# Swapping side chains on a minibinder for heme oxygenase

The target is heme oxygenase from Bacteroidota.

Target sequence: MNNSLLKTETQDLHDRIEHVMHAHLLFSNQFTEIHYQHFMLKSYSYIHAIVDKVSMAWPEFSEILEQKRLALREDLAHLQLTPDESAALAITSTDKHYKLGLIYIVLGAMLGNKMILSKLKEYPAFEGFPFAYLSRHQDQLSSIWKDFQSRINQLDATELQHVIQGARDGYLFFGE

Starting binder: SEEEEIKELAEELLELLEEAEENVPSFIVRFLKRIIEEGDGSVVITKKDLKEFIRIMKDFLGIDDDDDDD

A model of the two together, with the target as the first chain:
Amino acid sequence: MNNSLLKTETQDLHDRIEHVMHAHLLFSNQFTEIHYQHFMLKSYSYIHAIVDKVSMAWPEFSEILEQKRLALREDLAHLQLTPDESAALAITSTDKHYKLGLIYIVLGAMLGNKMILSKLKEYPAFEGFPFAYLSRHQDQLSSIWKDFQSRINQLDATELQHVIQGARDGYLFFGE
Amino acid sequence: SEEEEIKELAEELLELLEEAEENVPSFIVRFLKRIIEEGDGSVVITKKDLKEFIRIMKDFLGIDDDDDDD
Repeated sequence: MNNSLLKTETQDLHDRIEHVMHAHLLFSNQFTEIHYQHFMLKSYSYIHAIVDKVSMAWPEFSEILEQKRLALREDLAHLQLTPDESAALAITSTDKHYKLGLIYIVLGAMLGNKMILSKLKEYPAFEGFPFAYLSRHQDQLSSIWKDFQSRINQLDATELQHVIQGARDGYLFFGE
Repeated sequence: SEEEEIKELAEELLELLEEAEENVPSFIVRFLKRIIEEGDGSVVITKKDLKEFIRIMKDFLGIDDDDDDD
């Protein structure tokens, strides 16, 4: 399946992001508000950098990204942090399937984010946090992901390679 | 036994994660494999965590686990 190849061909960079974001600390009681702040800031910078770049080719996914960006602004306001809107992604292609790869970083993380949220709710230090980003689209998560998967699964090999390259570029930018 | 139940939950969760094909945190997968292969009782992921993640996965995949009709 094209989705399995996409996951396999980007797994190395996904693992790098997981380490940079300190996700492994959630289960050892070592995850702090500073790690959470970093997670929210990096997520905002990525979505902000890509949402307008993908909007003409993928308006339906761009709308989902915009809603996530608004949720991140709510979370950052609660943390009294200013979002970083100066970061720019240097894209290497205007191909619509390359742009679909940029979207993959966000939509492919939704299930993991739900697990992260369930764990964070156990931490007394995060009591009263809105968790707007991590909870956004939870009721539509399966349908959004199935729609994304179906679009990936219809691609030929050349189109899929554009998706893989966009996803790899997106992961590299996210991890910076 | 408690250890056998934790191993069975870890096996179930790993199978569900593989079916979803989403990018779940890789450290979770590594912890599950360690539970299954080594029976390591010092693993940080608890029985409560495993049950909660299984519920999340079944909801995501549309699997109705509360059906008494089997």

All structures and effects here come from computed models judged at the interface, not from measurements.

## 1. What do P25L and F27R do?

The binder's P25 rests on target G112, and its F27 lies against target E18, A23, H24 and F27. The mutant scores below the starting design. Leucine only grazes the target, while arginine keeps the backbone hydrogen bond to E18 but packs against H24 alone. Lost nonpolar contact at either position may be responsible.

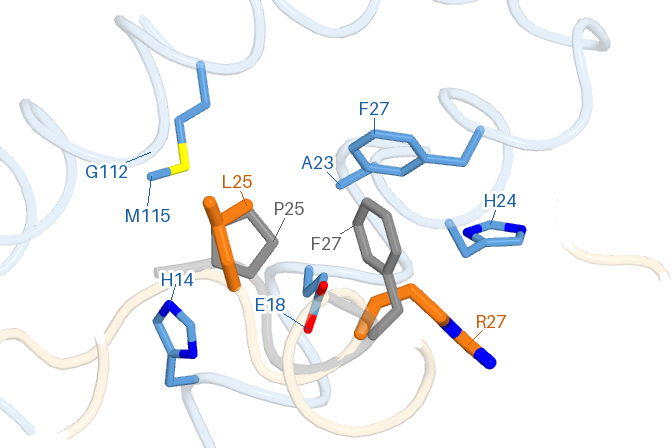
F27R and P25L near target E18, H24, F27 and G112, with old side chains gray, new ones orange and target residues blue. Only one of the repeated predictions is pictured each time, with dashes for its possible hydrogen bonds; some don't hold up in repeat predictions, and the text doesn't count them.

## 2. How do P25K and F60I fare?

Binder P25 meets target G112, while F60 nestles among target L111, L141, S142 and W145. The predicted effect is strongly negative. Lysine still reaches G112, but isoleucine makes only glancing contacts and the binder shifts. The smaller side chain probably underfills the ring's site, though losing proline may also matter.

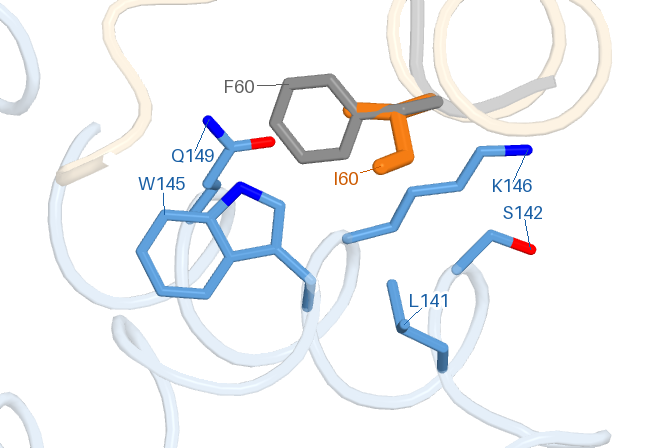
F60I near target L141, S142 and W145, with the old binder laid onto the new pose.

## 3. What about E22A with F27V?

Binder E22 hydrogen-bonds to target K7 and L111 and leans on L111 and W145; binder F27 spans target E18, A23, H24 and F27. The pair is predicted to strengthen binding and enters the working design. Alanine retains the L111 and W145 packing, and valine retains target H24 and F27. Smaller residues may let the loop settle, as binder N23 gains a backbone hydrogen bond to target G112 and P25 reaches target I116.

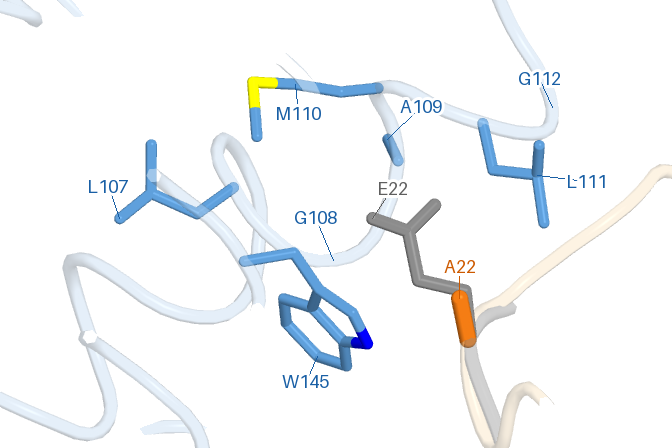
E22A near target L111, G112 and W145.

## 4. What follows from A20N and F60I?

Binder A20 makes backbone hydrogen bonds to target W145 and Q149, and F60 occupies the site by target L111 and W145. This mutant scores far below the working design. Asparagine keeps only the Q149 bond, and isoleucine loses L111 and W145. Two large setbacks now share F60I, suggesting that the ring matters, although neither isolates it.

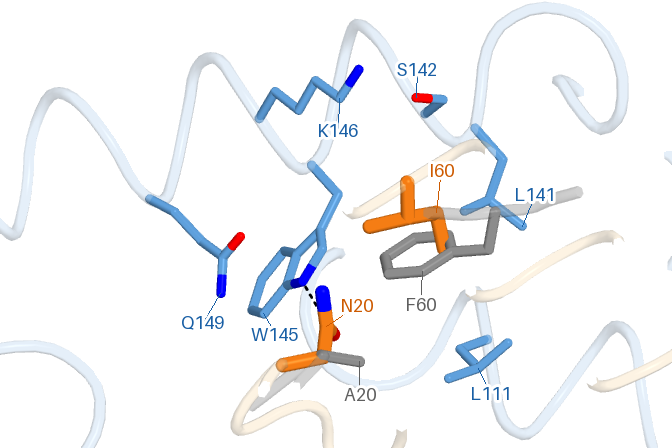
F60I and A20N near target L111, L141, W145 and Q149.

## 5. What does V24Q change?

Binder V24 sits against target L111, G112 and M115. The swap is predicted to weaken binding. Glutamine merely brushes the target, and neighboring N23 loses its backbone bond to target G112. A longer, polar side chain seems poorly matched to this greasy patch.

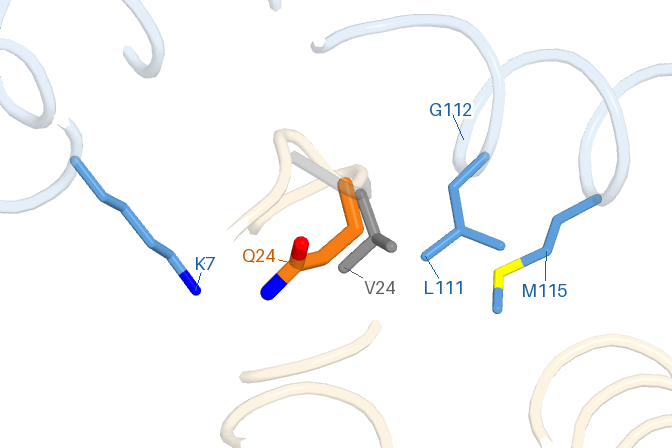
V24Q near target L111, G112 and M115.

## 6. How do F53V and I56M compare?

In the binder's third helix, F53 touches target F27 and M115, and I56 touches target K114 and M115. The mutant is much inferior by the score. Methionine keeps both partners, but valine loses target F27, and binder D59 loses its salt bridge to target K114. The missing ring is a plausible cause, though the swaps cannot be separated.

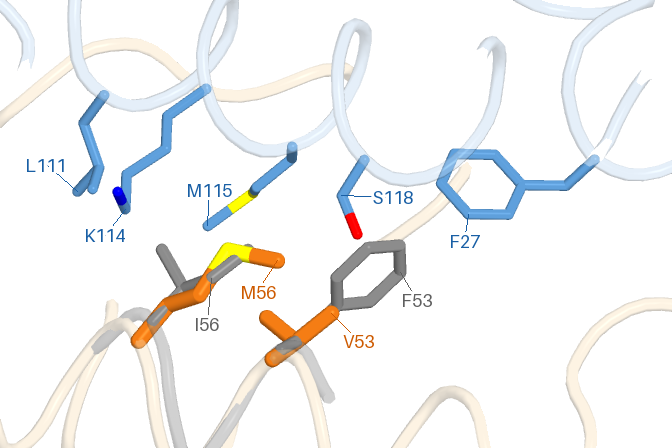
I56M and F53V near target F27, K114 and M115.

## 7. What happens with V27L?

Binder V27 contacts target H24 and F27. The score is essentially unchanged, so valine stays. Leucine meets the same two residues, suggesting that its extra carbon adds little.

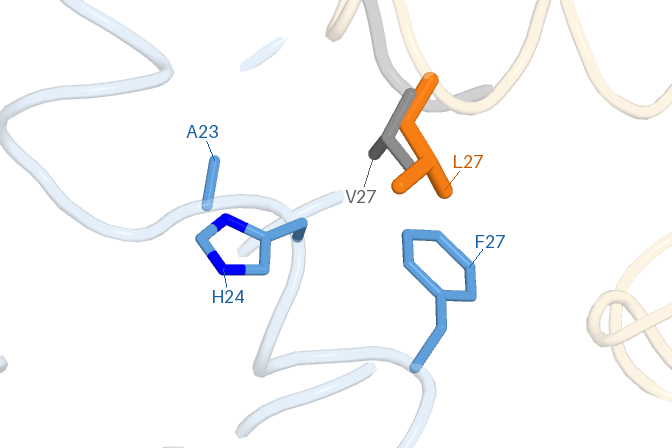
V27L near target A23, H24 and F27.

## 8. And with L17E and V27I?

Binder L17, in the first helix, skims target M115, while V27 rests on target H24 and F27. The predicted effect is neutral, and neither swap is kept. Isoleucine preserves valine's contacts, and glutamate forms a salt bridge with target K7. The cost of stripping water from those charges may offset their attraction.

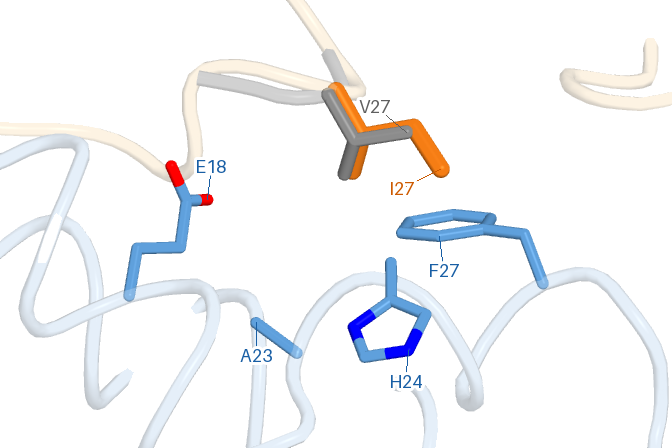
V27I near target E18, A23, H24 and F27.

## 9. What do N23P and V44L do?

Binder loop residue N23 touches target H14 and hydrogen-bonds to target Y104, Y171, G108 and G112. V44, in another loop, touches target F27. The mutant scores above the working design and replaces it. Proline trades those bonds for packing against H14, Y104, G108 and W145. Leucine hardly reaches target F27, but binder F31 now does. Proline may stiffen the loop in a useful shape, although its share is not isolated.

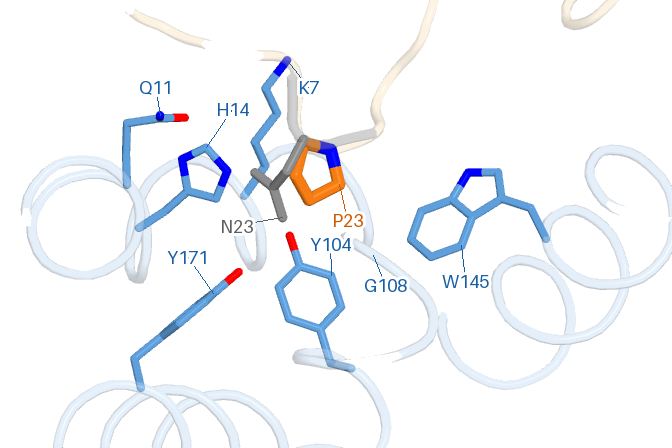
N23P near target H14, Y104, G108, W145 and Y171.

## 10. How do D49A and I56K fare?

Binder D49 forms a salt bridge with target K119 while lying near the like-charged E122, and I56 contacts target K114 and M115. Together the swaps are predicted to weaken binding sharply. Alanine makes no lasting contact, and lysine gives up M115 while bringing its positive charge close to K114. Lost attraction and new repulsion could both contribute.

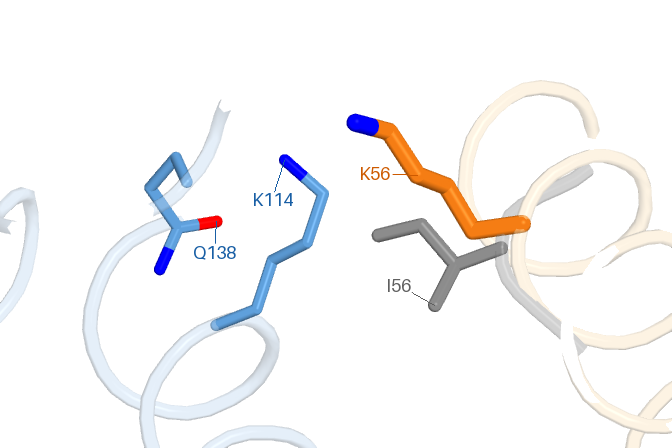
I56K near target K114 and Q138, with the old binder laid onto the new pose.

## 11. What about I28V with I56A?

Binder I28 leans on target F27, and I56 on target K114 and M115. The predicted effect is negative. Valine still meets target F27, but alanine keeps only K114, and binder F60 loses its backbone bond to target S142. Reduced cover over M115 may explain part of the decline.

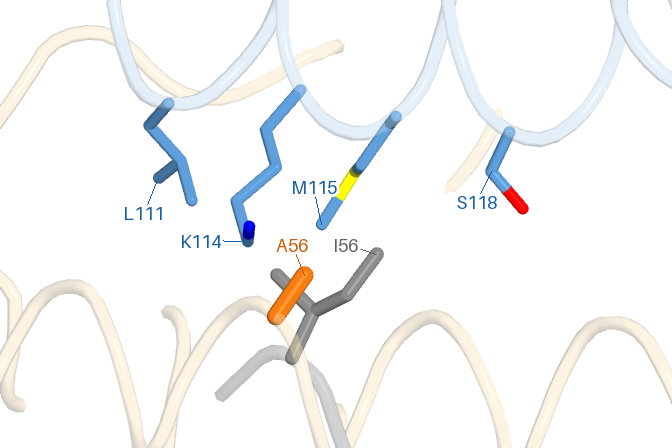
I56A near target L111, K114 and M115.

## 12. What follows from A22R and V27A?

Binder A22 touches target W145 and bonds through its backbone to target K7. V27 now lies against target A23 and H24. The mutant scores far below the working design. Arginine reaches L111 and W145 and hydrogen-bonds to the backbone of target G108, while alanine scarcely meets the target. Position 27 may need more bulk, or arginine's charge may be costly among nonpolar neighbors.

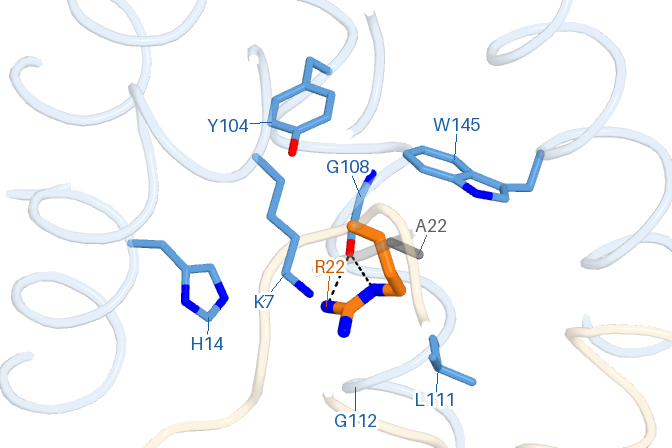
A22R near target K7, G108, L111 and W145.

## 13. What does M57A change?

Binder M57, in the third helix, presses against target L111 and M115. The predicted effect is positive, and the swap joins the working design. Alanine only brushes L111, yet binder A20 regains a backbone bond to target W145, and E21 gains hydrogen bonds to target N3 and Q149. Removing bulk may let the surrounding residues seat better.

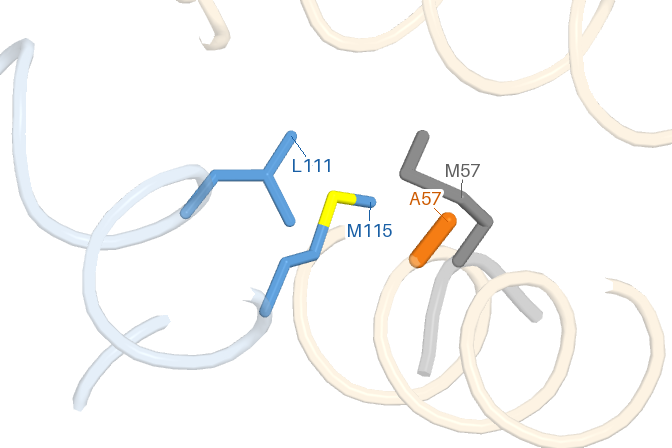
M57A near target L111 and M115.

## 14. How do E21Q and L44T compare?

Binder E21 hydrogen-bonds to target N3 and Q149, and L44 now contacts target F27 and S28. The mutant scores about level with the working design and is not kept. Glutamine bonds to the backbone of target S4 instead, and threonine keeps target F27. Both loop positions appear tolerant.

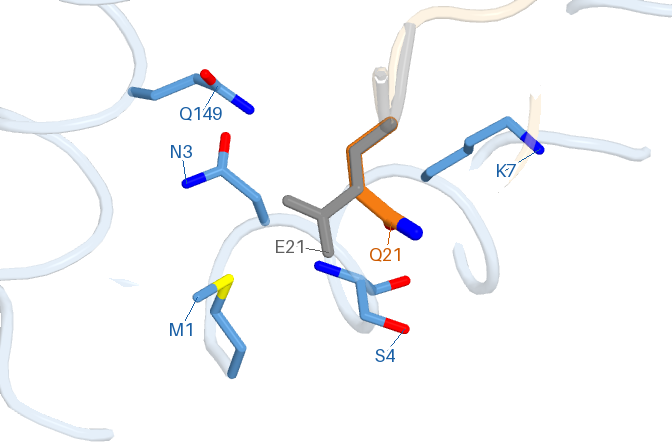
E21Q near target N3, S4 and Q149.

## 15. What happens with L13F and I45L?

Binder L13 just reaches target M115, and I45 rests on target F27. Predicted binding hardly moves, so the working design stands. Phenylalanine meets M115 more fully, and leucine keeps target F27. The contacts do not explain why the added packing brings no gain.

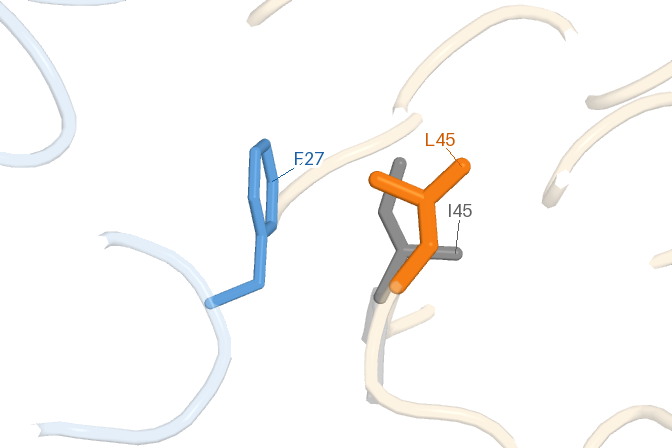
I45L beside target F27.

## 16. What does A20V do?

Binder A20, in the first helix, makes a backbone hydrogen bond to target W145. The swap is inferior by the score. Valine touches target L111 and its backbone bonds to K7 instead, while binder V24 loses target L111 and G112. The branched side chain probably nudges the adjoining loop out of place.

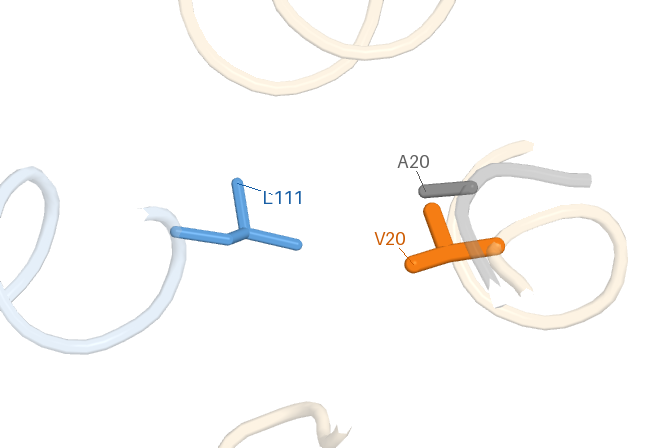
A20V beside target L111.

## Which design comes out best?

The mutant from trial 13 carries E22A, N23P, F27V, V44L and M57A. It scores far above the start, and its interface is predicted with confidence.

Final binder: SEEEEIKELAEELLELLEEAEAPVPSVIVRFLKRIIEEGDGSVLITKKDLKEFIRIAKDFLGIDDDDDDD

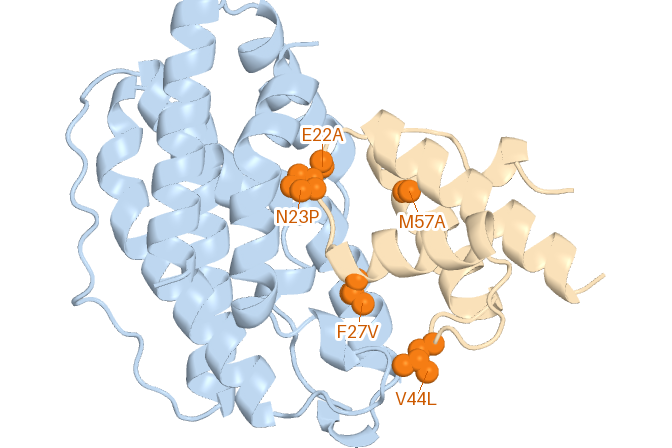
The final complex, with the target pale blue, the binder pale orange and side chains that differ from the start as orange spheres.

## What does this target want from a binder?

The predictions favor a compact, nonpolar loop at binder positions 22 to 25, here alanine, proline, valine and proline, lying across target H14, Y104, L111, G112 and W145. They also favor alanine at binder positions 20 and 57. At position 27, valine, leucine and isoleucine serve about equally against target H24 and F27.

In the binder's third helix, the models favor F53 between target F27 and M115, I56 over M115, and F60 among L111, L141 and W145. Acidic D49 and D59 complement target K119 and K114. Support for these residues comes from paired swaps or, for D59, contacts alone.

Single swaps argue against glutamine at 24, valine at 20 and methionine at 57. Less directly, the predictions disfavor shrinking the rings at 53 and 60, placing a positive charge beside target K114, or putting long basic side chains at binder positions 22, 25 and 27.